# Reshaping a minibinder for methionine–tRNA ligase

An arginine on a strand of methionine–tRNA ligase from Pseudomonadota, surrounded by lysines and methionines, faces the helices of an 84-residue minibinder. Every structure and binding change described here comes from computer prediction, with nothing measured at the bench.

Target sequence: MIMDEISIEDFIKLDLRIAKIIKAEPVEEADKLLKLELDVGSSVTKTVFAGMKKAYDAESLINKLVVCVNNLKHRKMRFGTSEGMILAAGDDDIGIFILSPDDGAIPGMQVR

Starting binder: QKYFNFDLNSENAKKDFYEVDDYIVEHASFDAELISYAIANAFEDMNEEKLESVKSLIEQVKDEEDIELLEQLYDLALFIIRNQ

A model of the two together, with the target as the first chain:
Amino acid sequence: MIMDEISIEDFIKLDLRIAKIIKAEPVEEADKLLKLELDVGSSVTKTVFAGMKKAYDAESLINKLVVCVNNLKHRKMRFGTSEGMILAAGDDDIGIFILSPDDGAIPGMQVR
Amino acid sequence: QKYFNFDLNSENAKKDFYEVDDYIVEHASFDAELISYAIANAFEDMNEEKLESVKSLIEQVKDEEDIELLEQLYDLALFIIRNQ
Repeated sequence: MIMDEISIEDFIKLDLRIAKIIKAEPVEEADKLLKLELDVGSSVTKTVFAGMKKAYDAESLINKLVVCVNNLKHRKMRFGTSEGMILAAGDDDIGIFILSPDDGAIPGMQVR
Repeated sequence: QKYFNFDLNSENAKKDFYEVDDYIVEHASFDAELISYAIANAFEDMNEEKLESVKSLIEQVKDEEDIELLEQLYDLALFIIRNQ
């Protein structure tokens, strides 16, 4: 579907950061959820729930660098509170593909 | 596909909301899960205006069964906000 245009000021509101997955485990009660711990830099960690259990083995994600939405409002679930979101491409038909930076990026780097 | 049948009343409405939301997060399409996040945020803020702004996003979801789930979630959120 076509989305409305946004201004550059709207884009600037997003705090996108490089983060490192330091812990990953399946949510046993859920078909799709992984529970992730993210190092978002400056000794800050975030818990994130991501619906990619069918696409990724949790162990394979540990130490992976990702793009995190660092200023997303928290979301309460019966499994816990999700404090952010990691960015991925694709859909249910073709698969889910996590976005990662090139070599040399580190947690906390701002993404623009 | 899953269909929820609830009596709308204030005692059960929160439980029903989370049951539908959990189902969407666990089973529905990626797009539907993103929209349910927006509905859940409006619900947590008890903000009817914010909830109403999400309604047009529901129509953009491809899967009609997911649309029905999101509409149920939306209706539960609206009921809770207006009766809380």

That arginine is the target's Arg75. Each variant is compared with the parent sequence, meaning the best binder so far.

## Ser29 to Tyr and Tyr37 to Asp

Binder Ser29, in a loop, grazes target Lys32 and Asp92. Tyr37, on helix 2, rests against target Leu72, Arg75 and Met85 and hydrogen-bonds to the Lys73 backbone. What if they become tyrosine and aspartate, respectively?

Prediction: Computed binding goes down sharply, and no reliable pose emerges. Losing the ring at 37 is a plausible cause, though the changes are not separated.

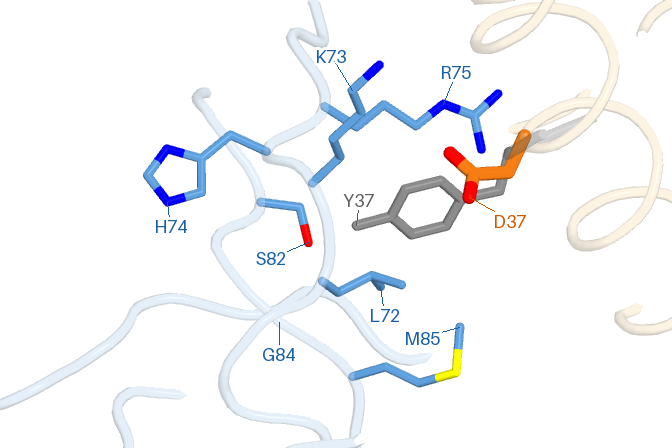
Tyr37 to Asp near target Leu72, Arg75 and Met85, with the old side chain gray, the new one orange and target residues blue. Here and below, any dashes link polar atoms that lie close in one sampled model; the text follows the consensus of the predictions, so the two can differ.

## Asp21 to Glu and Leu57 to Phe

Binder Asp21, on helix 1, forms a salt bridge with target Arg75, while Leu57, on helix 3, brushes target Met3. How do larger side chains fare?

Prediction: The pair is predicted to be tolerated, without gain, so the parent sequence stays. Glu21 keeps the bridge, and Phe57 settles against Met3.

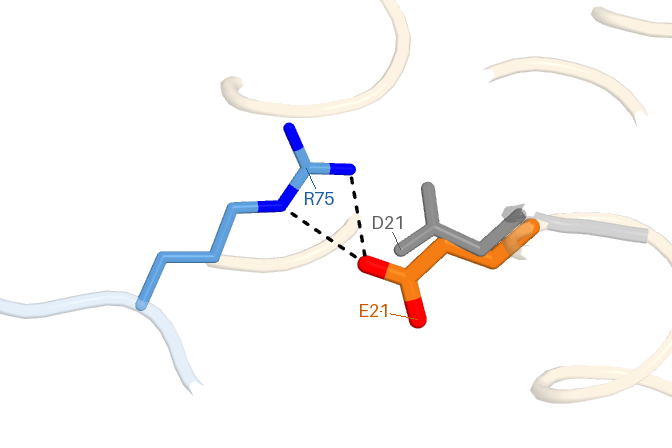
Asp21 to Glu beside target Arg75.

## Glu33 to Asn

Binder Glu33, on helix 2, also pairs its charge with target Arg75. What does a shorter, neutral asparagine do?

Prediction: This variant is predicted to bind more tightly and becomes the parent sequence. Asn33 hydrogen-bonds to Arg75 through both backbone and side chain, and binder Tyr37 gains packing with target Lys73. Close polar fit may matter more here than charge.

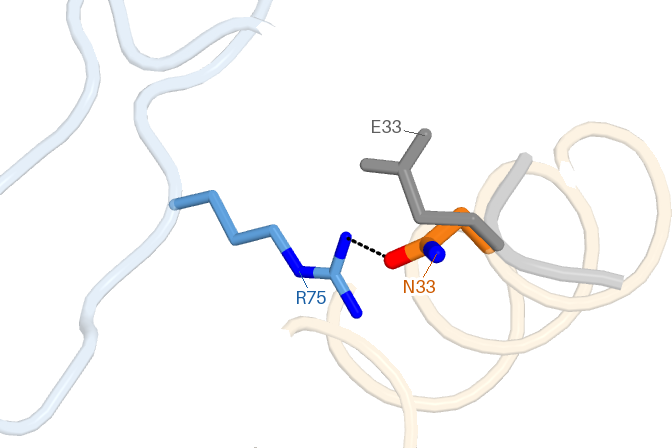
Glu33 to Asn beside target Arg75.

## Asp45 to Asn

Further along helix 2, Asp45 makes a salt bridge with target Lys73. What happens when it becomes asparagine?

Prediction: The change is computed to be unfavorable. Asn45 hardly reaches Lys73, and since the side chains are similar in size, the missing charge is the likely reason.

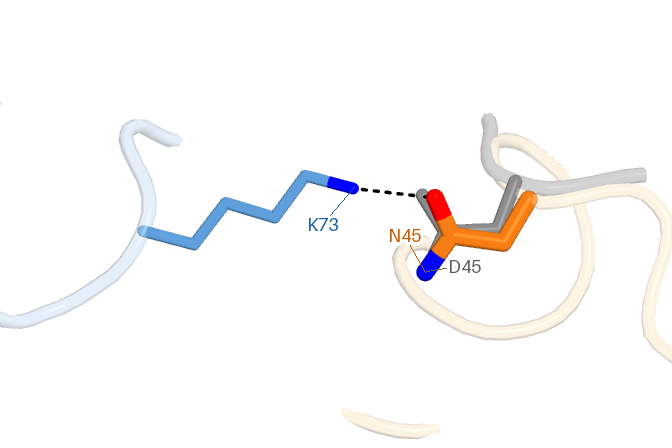
Asp45 to Asn beside target Lys73.

## Asp21 to Glu and Asp22 to Lys

On helix 1, Asp21 pairs with target Arg75, while Asp22 lies against target Arg78 and hydrogen-bonds to its backbone. How do glutamate at 21 and lysine at 22 compare?

Prediction: They come out far behind in the prediction, with no dependable placement of the binder. Glu21 is tolerated in an earlier variant, so suspicion falls on repulsion between Lys22 and Arg78.

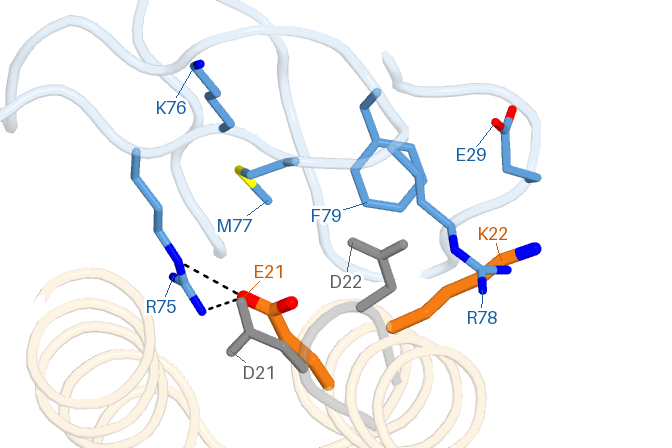
Asp22 to Lys and Asp21 to Glu near target Arg75, Met77 and Arg78.

## Ala28 to Val

The backbone of binder Ala28, in the loop after helix 1, hydrogen-bonds to target Lys32. What is the effect of valine here?

Prediction: Computed binding goes down. That bond disappears, as do the binder's His27 bond to target Asp31 and Glu26 bridge to target Arg78. The branched side chain may push the loop and its neighbors out of position.

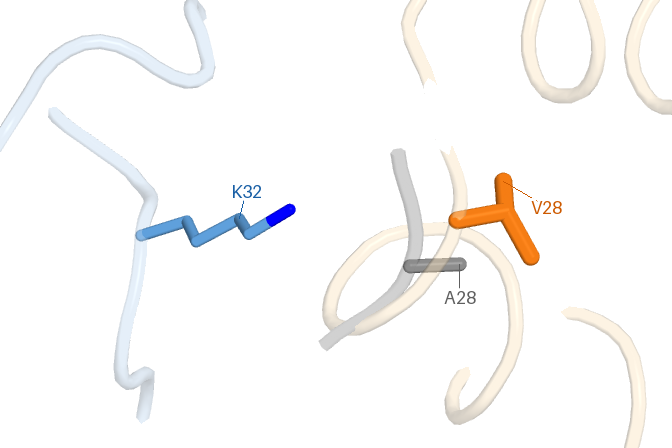
Ala28 to Val beside target Lys32.

## Val25 to Leu and Glu26 to Tyr

On helix 1, Val25 contacts target Leu33 and Met77. Its neighbor Glu26 lies against target Ala30 and Phe79 and forms a salt bridge with Arg78. What if they become leucine and tyrosine?

Prediction: The pair is predicted to be severely damaging, leaving no trustworthy pose. Crowding, the loss of the acid, or both could be responsible.

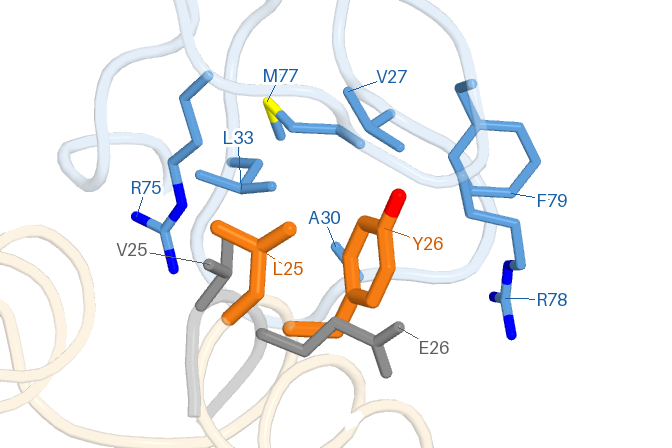
Glu26 to Tyr and Val25 to Leu among target Leu33, Met77, Arg78 and Phe79.

## Phe30 to Asn

Binder Phe30, at the start of helix 2, has no consistent target contact in this parent sequence. Does asparagine make a difference?

Prediction: Computed binding holds about level, and the change is not kept. Asn30 touches target Gly51 and bonds to its backbone, while binder His27 loses a backbone bond to target Lys32, perhaps an even trade.

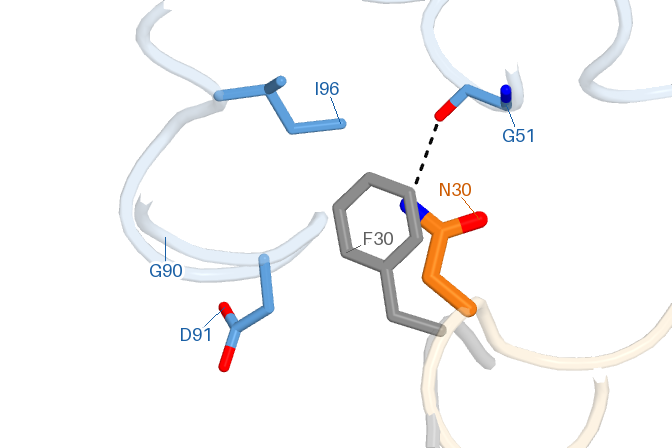
Phe30 to Asn near target Gly51 and Ile96.

## Asn41 to Val

Binder Asn41, on helix 2, leans on target Lys73. How does nonpolar valine fare there?

Prediction: The variant is predicted to bind more weakly. Val41 still meets Lys73, but binder Tyr37 stops packing there and Asn33 loses its backbone bond to target Arg75, suggesting a shift in how the helix sits.

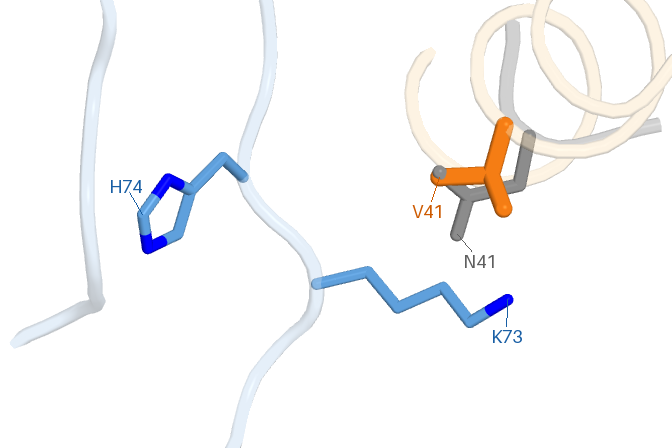
Asn41 to Val beside target Lys73 and His74.

## Asp22 to Asn and Val25 to Ala

Binder Asp22 contacts target Arg78, and Val25 sits against target Leu33 and Met77. What follows from a neutral asparagine at 22 and a smaller alanine at 25?

Prediction: The pair comes out ahead in the prediction, and both changes enter the parent sequence. Asn22 rests on Met77 and Arg78, Ala25 only skims the surface, and binder Glu26 gains a backbone-to-backbone bond with target Asp31. Less bulk may let helix 1 settle differently, but neither change can be credited alone.

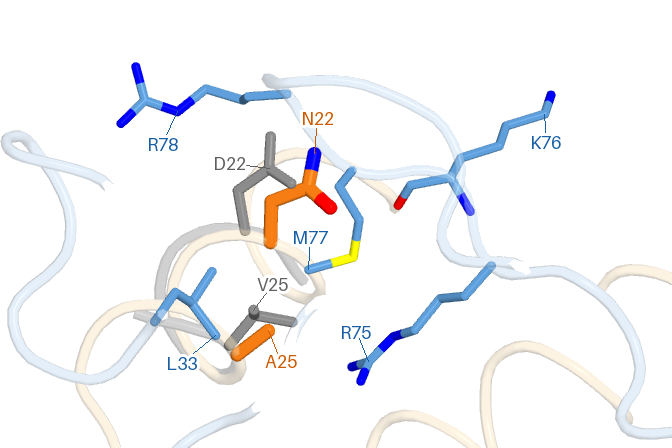
Val25 to Ala and Asp22 to Asn near target Leu33, Met77 and Arg78.

## Asn41 to Asp

Binder Asn41 now only grazes target Lys73. What does a negatively charged aspartate do beside that lysine?

Prediction: Computed binding goes down steeply. Asp41 does form a salt bridge with Lys73, so the contacts do not explain the loss.

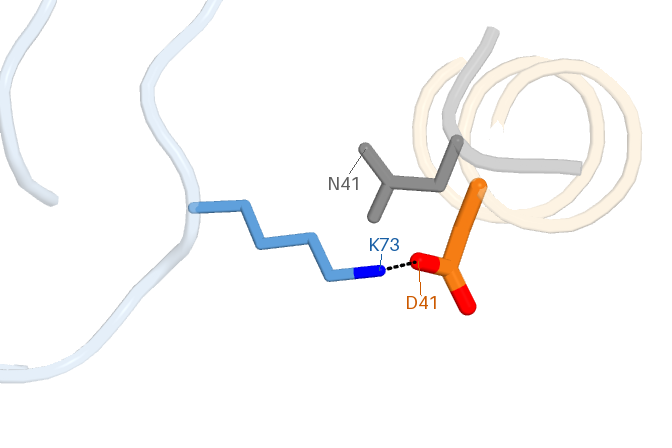
Asn41 to Asp beside target Lys73.

## Tyr37 to Arg

Binder Tyr37 lies across target Leu72 and Arg75 and bonds to the Lys73 backbone. What happens with arginine in its place?

Prediction: The change is computed to be strongly unfavorable. Arg37 still touches Arg75 but gives up the Leu72 contact and the backbone bond. Bringing positive charges together probably adds to the cost.

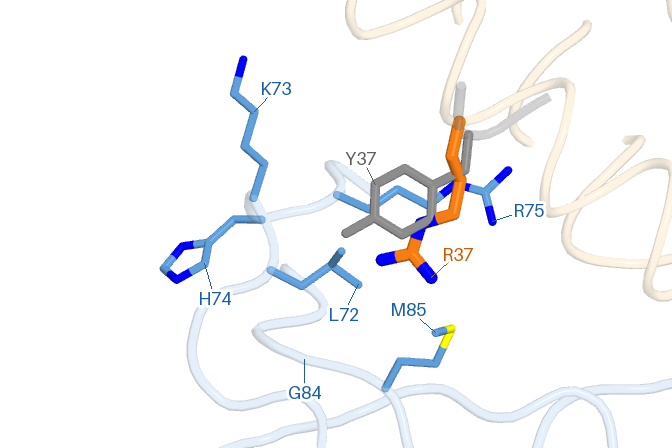
Tyr37 to Arg near target Leu72, Lys73 and Arg75.

## Glu11 to Lys

Binder Glu11, early in helix 1, makes no lasting contact with the target. Does reversing its charge with lysine matter?

Prediction: The variant comes out about even in the prediction and is not adopted. Lys11 also finds no partner, probably because it lies too far from the interface.

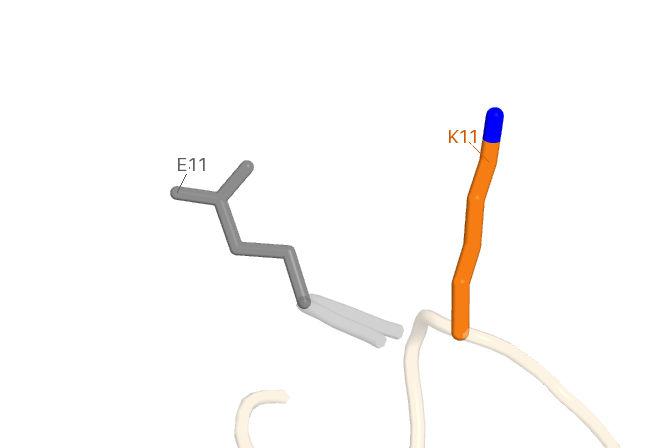
Glu11 to Lys, with the old binder overlaid on the new pose and no target residue near enough to draw.

## His27 to Arg and Tyr37 to Arg

At the end of helix 1, His27 hydrogen-bonds to target Asp31, while binder Tyr37 contacts target Leu72, Lys73 and Arg75. What if both become arginine?

Prediction: This variant is predicted to bind far more weakly. Arg27 gains a salt bridge with target Asp31, but Arg37 again sits near the like charge of Arg75. The change at 37 causes a large drop alone, so the value of Arg27 remains unclear.

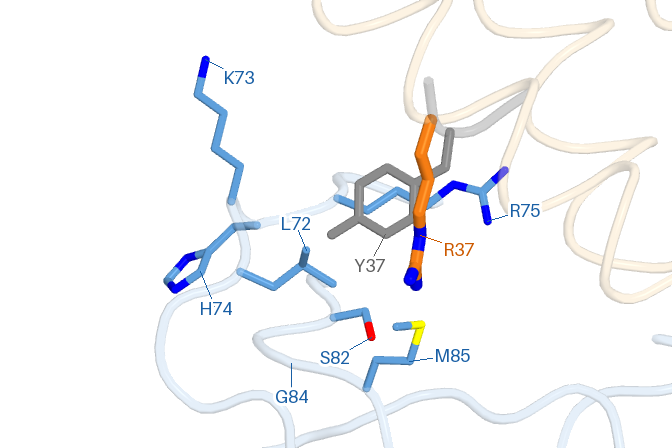
Tyr37 to Arg among target Leu72, Arg75 and Met85.

## Asp21 to Ala

Binder Asp21 still holds its salt bridge with target Arg75. What comes of trimming it to alanine?

Prediction: The change is predicted to be highly damaging. Ala21 scarcely reaches Arg75, and binder Tyr18 and Asn22 lose their packing with target Lys76 and Met77, respectively. Since glutamate is tolerated earlier, a negative charge here seems to anchor helix 1.

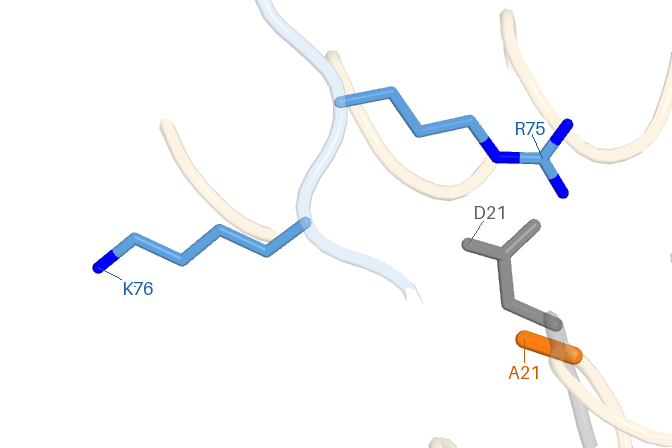
Asp21 to Ala beside target Arg75 and Lys76.

## Tyr37 to Gln

Binder Tyr37 combines packing against target Leu72 and Arg75 with a bond to the Lys73 backbone. How does neutral, polar glutamine compare?

Prediction: It comes out behind in the prediction. Gln37 retains only the Arg75 contact. With acidic, basic and neutral replacements all losing ground, the shape and reach of tyrosine appear to matter.

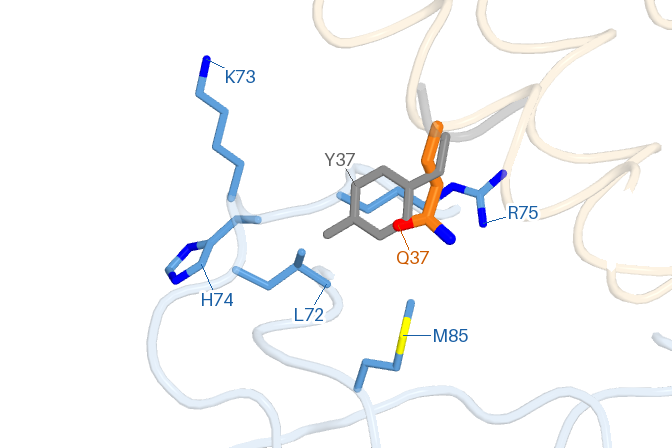
Tyr37 to Gln near target Leu72, Lys73 and Arg75.

## Ala40 to Tyr

Binder Ala40, about a turn along helix 2 from Tyr37, has no regular target partner. What does a much larger tyrosine do?

Prediction: Computed binding goes up, and the change joins the parent sequence. Tyr40 lies against target Arg75 and hydrogen-bonds to the Lys76 backbone, while binder Asn22 gains a bond to the backbone of target Arg78. The ring probably spans a gap that alanine leaves open.

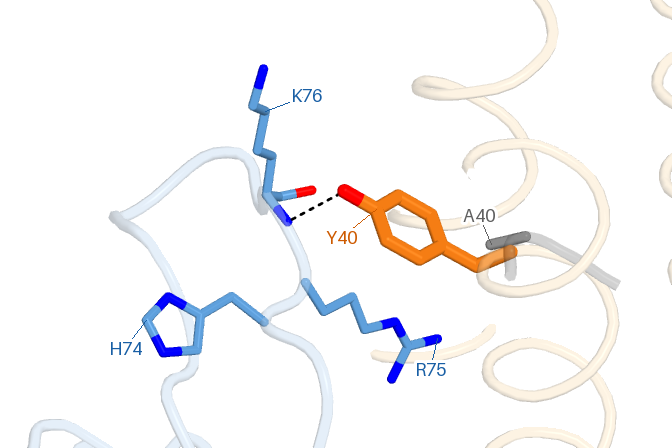
Ala40 to Tyr beside target His74, Arg75 and Lys76.

## Glu26 to Val and Asp31 to Phe

Binder Glu26 bridges to target Arg78, touches Ala30 and Phe79, and shares backbone bonds with target Asp31 and Lys32. The binder's own Asp31, on helix 2, contacts target Met1. How do valine at 26 and phenylalanine at 31 fare?

Prediction: The pair is computed to be very unfavorable, and the binder's position becomes uncertain. Both variants that replace Glu26 lose a reliable pose, which hints at its importance, though each carries another change.

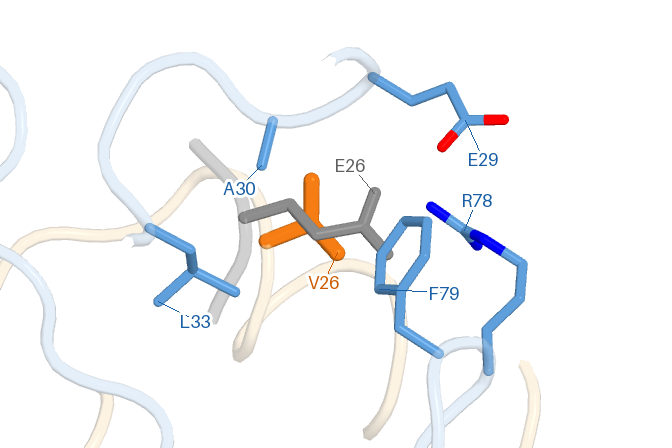
Glu26 to Val near target Ala30, Arg78 and Phe79.

## Gln60 to Trp

On helix 3, Gln60 rests against target Met1 and bonds to the Ile2 backbone. What is the effect of tryptophan?

Prediction: The change is predicted to be tolerated but brings no clear gain and is left out. Trp60 covers target Met1 and Met3, while the backbone bond goes, along with packing by binder Asp31 and Leu57. Gains and losses may cancel.

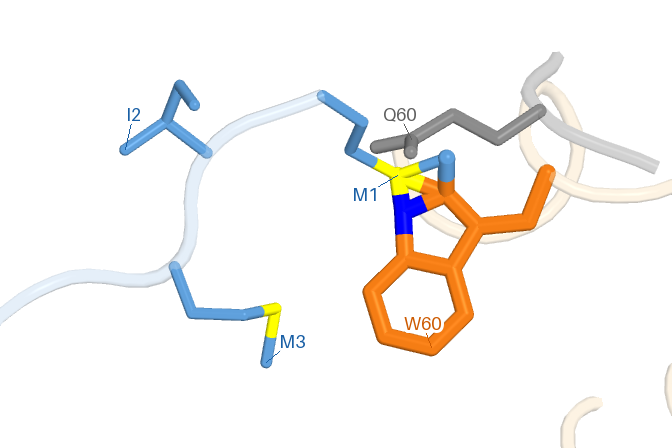
Gln60 to Trp beside target Met1, Ile2 and Met3.

## The resulting binder

The best design carries Asp22 to Asn, Val25 to Ala, Glu33 to Asn and Ala40 to Tyr. It comes out far ahead of the starting binder in the prediction, with a confidently modelled interface.

Final binder: QKYFNFDLNSENAKKDFYEVDNYIAEHASFDANLISYAIYNAFEDMNEEKLESVKSLIEQVKDEEDIELLEQLYDLALFIIRNQ

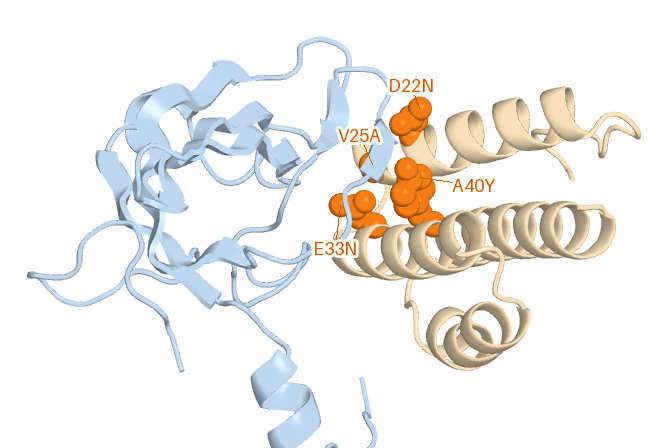
The final complex, with the target pale blue, the binder pale orange and side chains that differ from the start as orange spheres.

## What this target wants from a binder

The predictions favor surrounding target Arg75 with varied binder chemistry: an acid at 21, a short neutral amide at 33, and tyrosines at 37 and 40 that lie against the arginine while bonding to nearby target backbone. Around that center, they favor an acid at 45 for target Lys73, a small residue at 28 and probably glutamate at 26 for target Arg78. Asparagine at 22 and alanine at 25 are favored as a pair.

They argue against replacing binder Tyr37, neutralizing 21 or 45, putting valine at 28 or 41 and probably placing a positive charge at 22. Larger aromatics on helix 3 offer no computed gain. Although this patch of the target is rich in positive charge, acids suit only certain positions: aspartate at 41 forms a salt bridge and is still predicted to weaken binding greatly.